# Mutating an antibody Fv against a DUF6504 domain-containing protein

The target is a DUF6504 domain-containing protein from the Microgenomates group: MYEEINERVTVVAVFKNGHALPYLFNWRGRKYRVEEVNLEHEERRGDELLFCYSISAGGNAYELSFNNRHLVWTLERVWQ

The starting Fv, numbered sequentially along each chain, is: VH: EVQLVESGGGLIQPGGSLRLSCAASGLTVGSYGMSWVRQAPGKGLEWVSVILLGGLISYADSVKGRFTISRDNSKNTLYLQMNSLRAEDTAVYYCARPAQERESWGQGTLVTVSS VL: DIQMTQSPSSLSASVGDRVTITCQASQDDYALLNWYQQKPGKAPKLLIYDASIATTGVPSRFSGSGSGTDFTFTISSLQPEDIATYYCQQEKPFSITFGQGTRLEIK

The predicted pose of the binder on its target:
């Protein structure tokens, strides 16, 4: 079961060779350490490219997106 | 059930080399960040090295240039190659998969560097 | 070059006492601050992450607080099984630092 969140979050990410991997994200004042990246994909939303990550943190699954045009991260959904 | 089992420790003279292995079961080593942490007898914990998601690597200053972390995904095993060993490297070496929930640590393997 | 200064280095207390251990980081780096328990002959066990959040299954007597560079770990009512060494630990992508540890004994 998942919940749509659609909130901007602060992410510490590592960039190497043009590829970003989230390390932790801060959501509502709590820091979630990214423990596994289960899936990555790209999504076009109009003329913007989003880099999407299905990740595990603290026993739950989350979907994060990175908008490379505006340089922002969004928590799209949570699975509990 | 996740298990991490270290091996390869032993007695070695200063200047020698050892390779530690951390065999994993119940998790895929290549899918997680993994680390080595050591503890000298009667002393505190000291982080040694990490390999992050995506394969990025970092070392503590005390071992940089002498130790190499690596993994072999086909064997589901993390390694620590230790060269130019010194007496201060004497410690129990743990491998770990850090996590906020259900963090995994091995039992440790003892490395003794002594004449 | 981040350092974690932990106080006290050792502590002796009676069953039922409130125990407090402090940790000071040399920098505020938007990092995770964690607390570990290590019993003799065992690997460390994570108790508290992100300064104040207990891992599932950790007894409610264990708590953490603080932000920035100053952090506190508390055992509200000490139990005999709490004999251990406790470490604070700061975590960033390329840097993990443990405090020196606090050895806790029962009187």
């Amino acid at each position: 079961m998942y919940e749509e969140i659609n909130e901007r979050v602060t992410v510490v990410a590592v960039f190497k060779n043009g590829h970003a991997l989230p390390y932790l994200f801060n959501w509502r004042g709590r820091k979630y350490r990214v423990e596994e990246v289960n899936l990555e994909h790209e999504e076009r939303r109009g003329d913007e490219l989003l880099f999407c990550y299905s990740i595990s943190a603290g026993g739950n699954a989350y979907e994060l997106s990175f908008n490379n045009r505006h340089l922002v991260w969004t928590l799209e959904r949570v699975w509990q | 059930e996740v298990q991490l089992v270290e091996s390869g420790g032993g007695l070695i003279q200063p200047g020698g080399s050892l390779r530690l292995s951390c065999a994993a079961s119940g998790l895929t080593v290549g899918s997680y960040g993994m680390s080595w942490v050591r503890q000298a007898p009667g002393k505190g914990l000291e982080w040694v090295s990490v390999i992050l998601l995506g394969g990025l690597i970092s070392y503590a200053d005390s071992v940089k240039g002498r130790f190499t972390i690596s993994r072999d995904n086909s064997k589901n095993t993390l390694y620590l190659q230790m060269n130019s060993l010194r007496a201060e490297d004497t410690a129990v070496y743990y491998c770990a998969r850090p996590a906020q929930e259900r963090e995994s640590w091995g039992q440790g393997t003892l490395v003794t560097v002594s004449s | 070059d981040i350092q974690m200064t932990q106080s006290p280095s050792s502590l002796s207390a009676s069953v039922g006492d409130r125990v407090t251990i402090t940790c000071q980081a040399s920098q505020d780096d938007y990092a995770l601050l964690n607390w570990y328990q290590q019993k003799p002959g065992k690997a460390p066990k994570l108790l508290i992450y992100d300064a104040s959040i207990a891992t599932t299954g950790v007894p409610s007597r264990f708590s953490g607080s603080g932000s920035g560079t100053d952090f506190t770990f508390t055992i509200s009512s000490l139990q005999p099984e709490d004999i251990a060494t406790y470490y604070c630990q700061q975590e960033k992508p390329f840097s993990i630092t443990f405090g020196q540890g606090t050895r806790l004994e029962i009187k």

None of these binders has been made or assayed, and all structures and binding effects are predictions.

## 1. Heavy-chain S31N

Problem: What happens when S31N puts a slightly larger polar side chain in CDR-H1?

Solution: The mutation is predicted to be neutral, so the starting design remains the incumbent. Serine only grazes target E35 and E36. Asparagine reaches far enough to rest against E36, but the added contact brings no evident advantage.

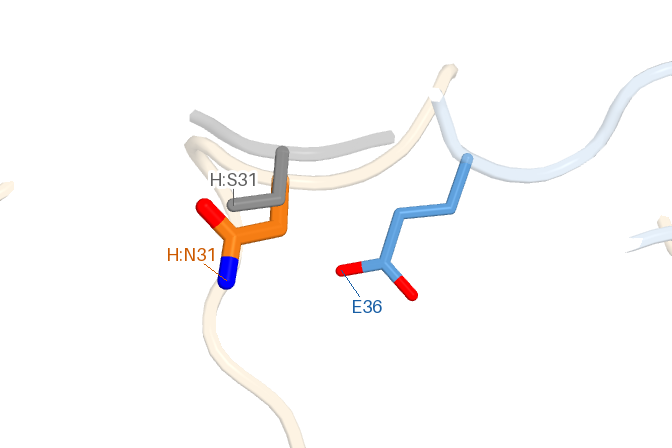
Heavy-chain S31N beside target E36, with the old side chain gray, the new one orange and the target blue. Throughout, dashed lines are the polar contacts of just the one model drawn; only those that persist from model to model count as bonds in the text.

## 2. Heavy-chain L53E+L56F

Problem: How does CDR-H2 respond when one leucine becomes acidic and another aromatic?

Solution: The mutant scores far below the incumbent and is dropped. Heavy-chain L53 lies against target V34 and E36, and heavy-chain L56 against target V14 and K16. The mutant cannot be placed reliably on the target. Repulsion from E36 or crowding by the new ring could be responsible.

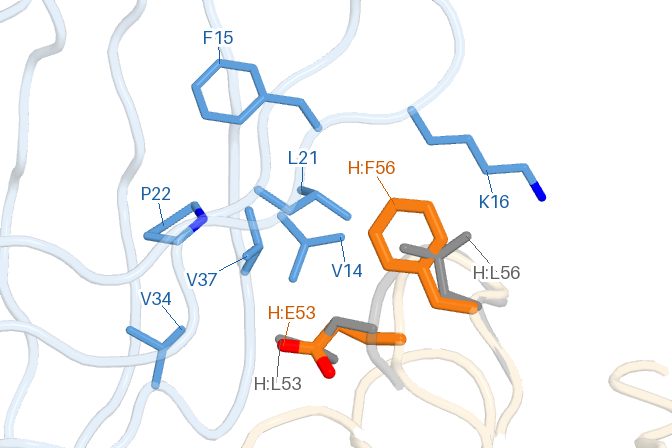
Heavy-chain L53E+L56F laid onto the incumbent's pose, near target V14, K16, L21 and V34.

## 3. Heavy-chain L56K

Problem: What does a positive charge at this CDR-H2 position do?

Solution: L56K is predicted to be strongly deleterious, and leucine stays. No dependable binding geometry emerges for the mutant. Lysine would replace a nonpolar neighbor of target V14 and bring a like charge toward target K16, either of which could explain the loss.

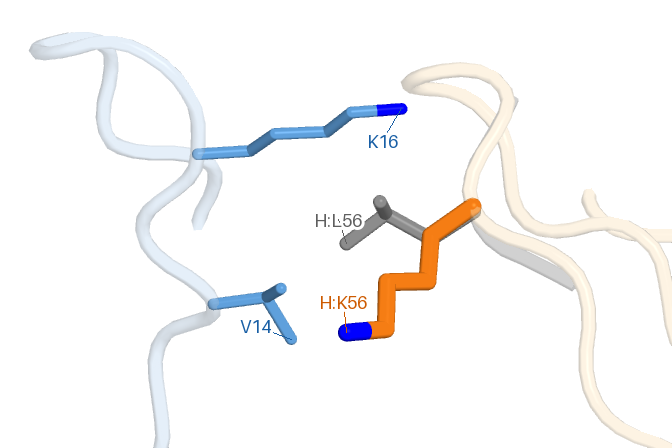
Heavy-chain L56K superimposed on the incumbent's pose, with target V14 and K16.

## 4. Heavy-chain L53P+L56P

Problem: What if both of these CDR-H2 leucines become proline?

Solution: The pair underperforms badly in silico and is discarded. Its position on the target is uncertain. Proline restricts the backbone and lacks an amide hydrogen, so it may distort the loop that presents the leucines to target V14, K16, V34 and E36.

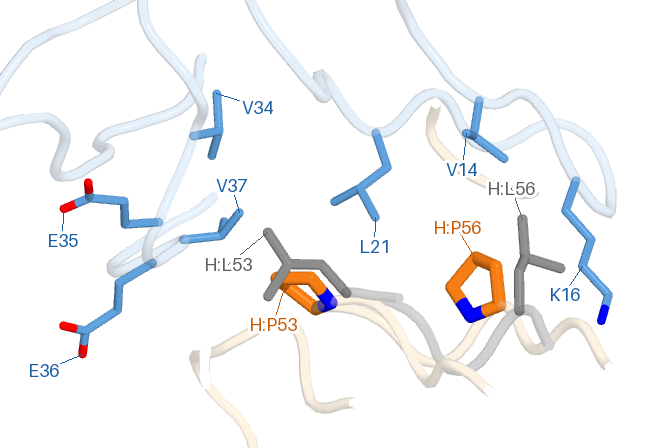
Heavy-chain L53P+L56P with target V14, K16, V34 and E36.

## 5. Light-chain D50R

Problem: How does reversing a charge in CDR-L2 affect the design?

Solution: D50R is predicted to be very harmful, and the incumbent stands. The aspartate lies against target K31, forms a salt bridge with it and hydrogen-bonds to its backbone. Arginine yields no trustworthy complex, plausibly because it turns that attraction into repulsion.

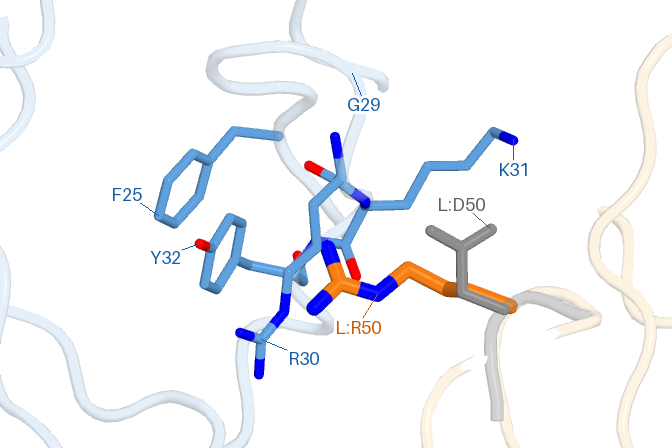
Light-chain D50R laid onto the incumbent's pose, near target R30, K31 and Y32.

## 6. Light-chain L33F+I53V

Problem: What follows from enlarging a hydrophobic residue in CDR-L1 while trimming one in CDR-L2?

Solution: The mutant outperforms the incumbent in silico and replaces it. Light-chain position 33 has no stable target contact before or after, and V53 meets target R30 as isoleucine does.

The differences lie nearby. The backbones of light-chain D29 and A31 gain hydrogen bonds to target K31, and light-chain D50 gains a salt bridge with target R30, while light-chain Y30 releases target T10, N26 and K31. The loops may have resettled, though neither mutation can be credited alone.

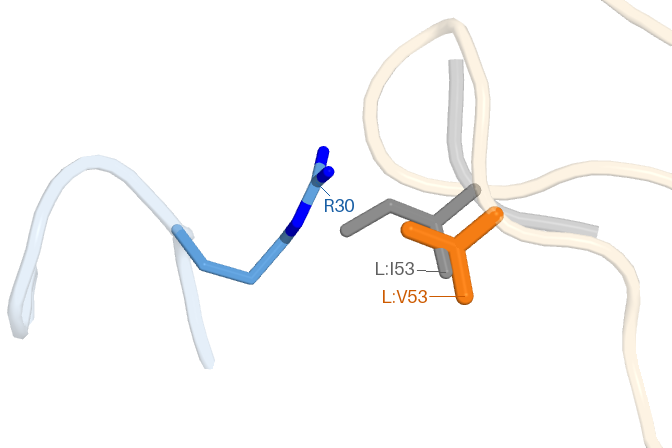
Light-chain I53V beside target R30.

## 7. Heavy-chain Y32F

Problem: Does removing this CDR-H1 hydroxyl matter?

Solution: Y32F is predicted to be harmless, but offers no gain and is not kept. Phenylalanine preserves the packing against target E35 and E36 and loses the hydrogen bond to E36, suggesting that this bond contributes little.

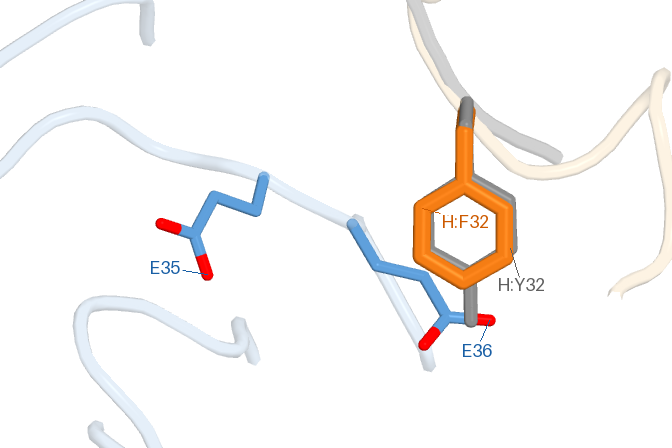
Heavy-chain Y32F with target E35 and E36.

## 8. Light-chain A31D+E91D

Problem: What is the effect of adding an acid to CDR-L1 and shortening one in CDR-L3?

Solution: The pair scores below the incumbent and is set aside. Light-chain D31 keeps the backbone hydrogen bond to target K31, and light-chain D91 keeps the hydrogen bond to target Y23 and the salt bridge with R33. Light-chain D29 loses its backbone bond to target K31, but otherwise the contacts leave the decline unexplained.

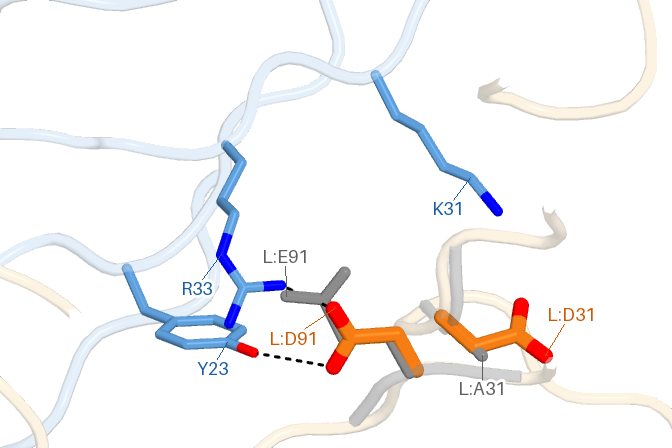
Light-chain A31D+E91D with target Y23, K31 and R33.

## 9. Heavy-chain Q100E + light-chain S95T

Problem: How does the design fare when a CDR-H3 amide becomes an acid and a CDR-L3 serine gains a methyl group?

Solution: The combination is predicted to be beneficial and becomes the incumbent. Glutamine hydrogen-bonds to the target K31 backbone and leans on R33. Glutamate instead forms a salt bridge with target R30 and touches G58, retaining its backbone bond to E35.

Light-chain Y49 now bonds to the backbone of target K31 and R33, although light-chain D50 and S52 lose polar contacts with target R30. The new salt bridge is a plausible cause, but S95T, with no lasting target contact, could act indirectly.

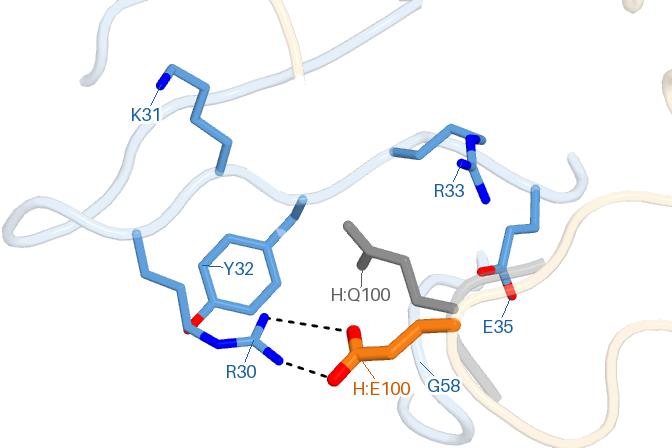
Heavy-chain Q100E among target R30, K31, R33, E35 and G58.

## 10. Heavy-chain E100K + light-chain F94L

Problem: What if that glutamate becomes lysine while CDR-L3 trades a phenylalanine for leucine?

Solution: The mutant scores far below the incumbent and is rejected. The salt bridge to target R30 and the backbone bond to E35 disappear, and lysine sits beside the positive target R33. Light-chain L94 loses phenylalanine's contact with target V14, and the Fv shifts, with heavy-chain L53 leaving target V34 and E35. Repulsion and lost packing may both contribute.

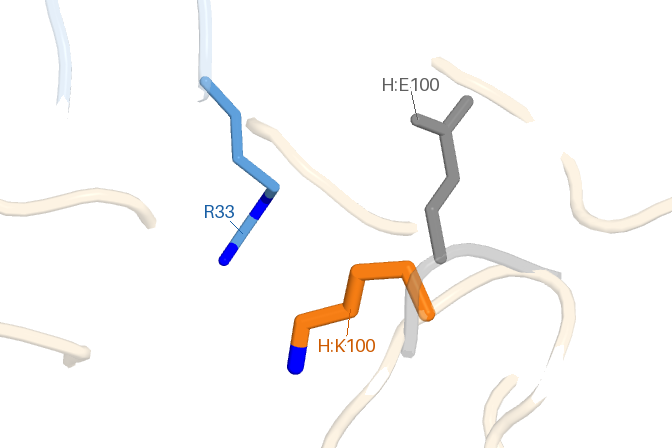
Heavy-chain E100K near target R33, with the old binder laid onto the new pose.

## 11. Heavy-chain L53W + light-chain F94V

Problem: What comes of adding an aromatic side chain to CDR-H2 and removing one from CDR-L3?

Solution: This pair is predicted to be highly deleterious, so the incumbent holds. Tryptophan contacts target L21 and V37 in place of leucine's V34, E35 and E36. Light-chain position 94 switches from target V14 to Y23, and heavy-chain L56 loses target K16. Tryptophan may be too bulky for the original site, though F94V could also be responsible.

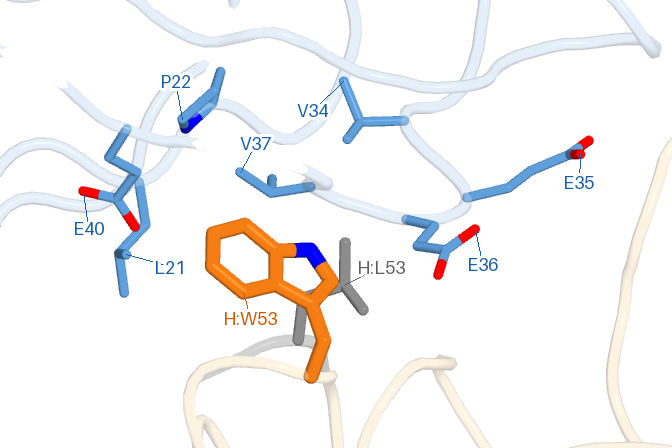
Heavy-chain L53W with target L21, V34, E35, E36 and V37.

## 12. Heavy-chain L53A

Problem: What happens when the same leucine is cut back to alanine?

Solution: L53A scores about level with the incumbent and is not adopted. Alanine still touches target V34 and E36. Heavy-chain S31 gains hydrogen bonds to target E36 and V37, and heavy-chain G33 to target E35, while light-chain D50 loses its bond to the target K31 backbone. Leucine's bulk appears dispensable, perhaps because the new bonds compensate.

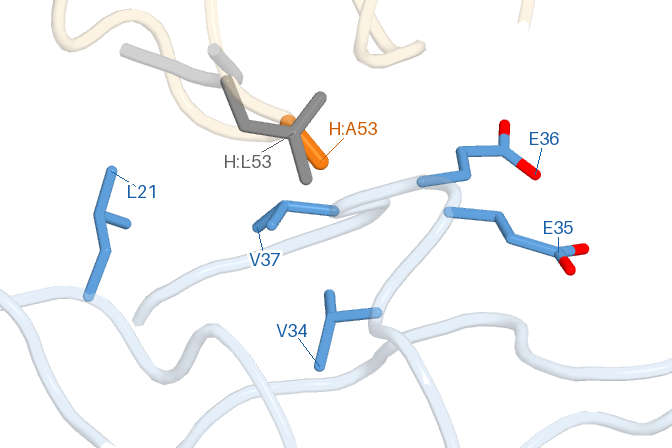
Heavy-chain L53A near target V34, E35, E36 and V37.

## 13. Heavy-chain L53N+E100Q

Problem: How do amides perform at these CDR-H2 and CDR-H3 positions?

Solution: The mutant underperforms in silico and is dropped. Asparagine only skims the patch around target V34 and E36. Glutamine gives up the salt bridge with target R30 and bonds to the K31 and R33 backbone, which light-chain Y49 releases. This fits a benefit from glutamate, but the looser packing at heavy-chain position 53 may matter too.

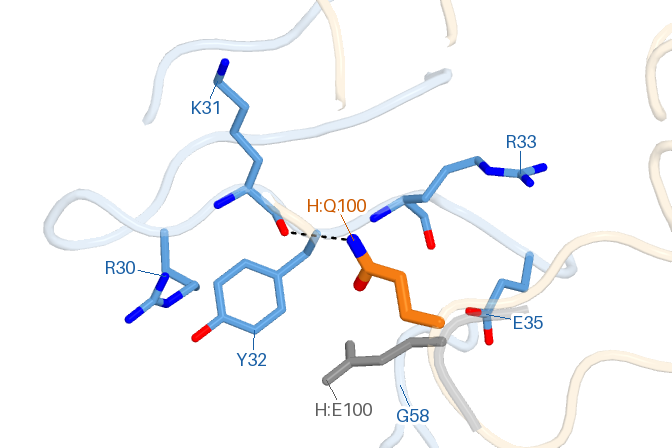
Heavy-chain E100Q with target R30, K31, R33 and E35.

## 14. Heavy-chain L53K+E100Y

Problem: What about lysine and tyrosine at those same positions?

Solution: Together they are predicted to be severely harmful, and neither is kept. No convincing bound arrangement is found. Lysine would put a charge beside target V34, and tyrosine would replace the acid paired with target R30 by a bulky ring, but the cause remains uncertain.

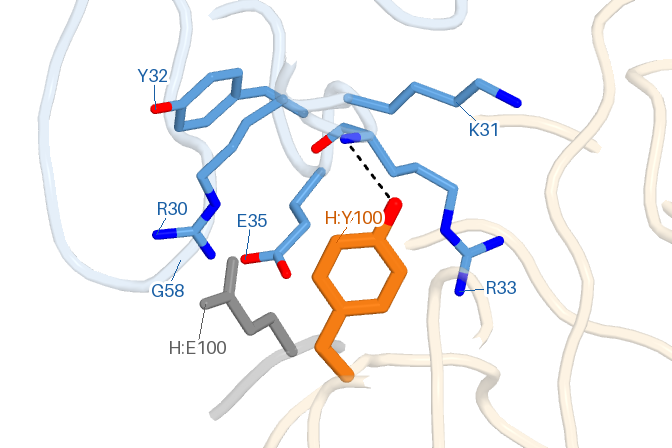
Heavy-chain E100Y among target R30, R33, E35 and G58.

## 15. Light-chain P93L

Problem: What results from exchanging the CDR-L3 proline for leucine?

Solution: P93L is predicted to be helpful and gives the new incumbent. Both residues rest against target Y23, but that tyrosine now also contacts heavy-chain L56 and hydrogen-bonds to the heavy-chain L53 backbone, leaving light-chain E91. Heavy-chain L56 loses target K16, and light-chain Y30 loses target T10. A better fit of both chains around Y23 may outweigh those losses.

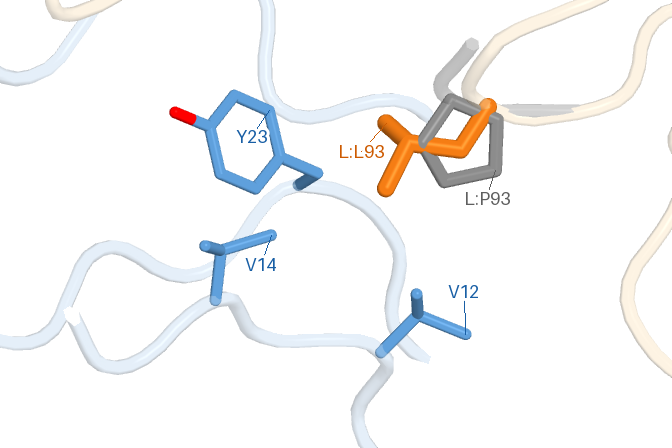
Light-chain P93L with target V12, V14 and Y23.

## 16. Heavy-chain E100M + light-chain L32M

Problem: What does methionine do when placed in both CDR-H3 and CDR-L1?

Solution: The predicted effect is neutral, and the incumbent stays. Heavy-chain M100 loses the salt bridge to target R30 but lies along Y32, R33, A57 and G58, keeping the backbone bond to E35. Light-chain M32 retains target K31 while losing L24 and R33. New packing may offset the losses, so an acid at heavy-chain position 100 does not seem essential.

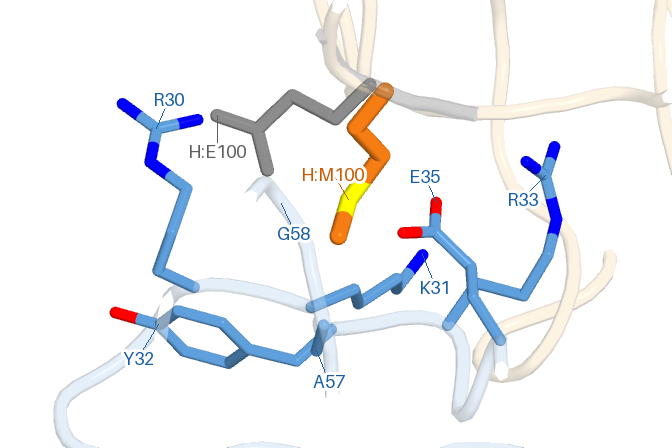
Heavy-chain E100M with target R30, Y32, R33, E35, A57 and G58.

## The best design and what the target wants

The overall best is mutant 15, which scores far above the start in silico. It carries heavy-chain Q100E and light-chain L33F+I53V+P93L+S95T: VH: EVQLVESGGGLIQPGGSLRLSCAASGLTVGSYGMSWVRQAPGKGLEWVSVILLGGLISYADSVKGRFTISRDNSKNTLYLQMNSLRAEDTAVYYCARPAEERESWGQGTLVTVSS VL: DIQMTQSPSSLSASVGDRVTITCQASQDDYALFNWYQQKPGKAPKLLIYDASVATTGVPSRFSGSGSGTDFTFTISSLQPEDIATYYCQQEKLFTITFGQGTRLEIK

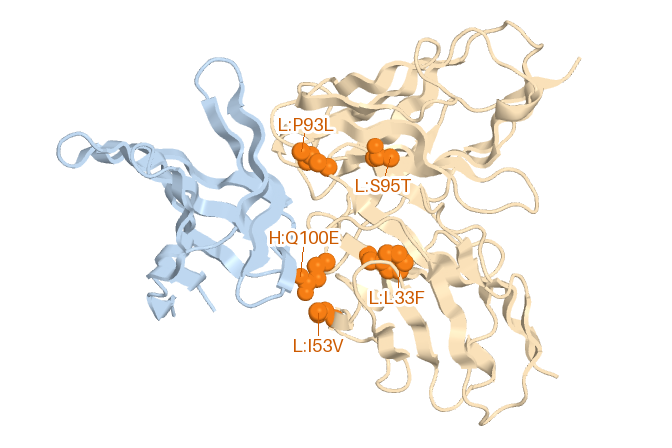
The final complex, with the target pale blue, the binder pale orange and the side chains that differ from the start as orange spheres.

The predictions favor acids facing the target's basic stretch: heavy-chain E100 at target R30, light-chain D50 at target K31 and light-chain E91 at target R33. Methionine is tolerated at heavy-chain position 100, at least alongside light-chain L32M. Backbone hydrogen bonds add support, from heavy-chain position 100 to target E35 and from light-chain Y49 to target K31 and R33.

They also favor medium-sized nonpolar side chains around target V14 and Y23, namely heavy-chain L52 and L56 and light-chain L93. P93L is the only gain traced to a single mutation. Near target V34 and E36, heavy-chain position 53 accepts leucine or alanine, and heavy-chain position 32 accepts tyrosine or phenylalanine.

The clearest thing to avoid is a positive charge at light-chain position 50 or heavy-chain position 56. With less certainty, because the mutations come in pairs, the predictions also disfavor prolines in CDR-H2, bulky, polar or charged residues at heavy-chain position 53, lysine or tyrosine at heavy-chain position 100, and smaller replacements for light-chain F94.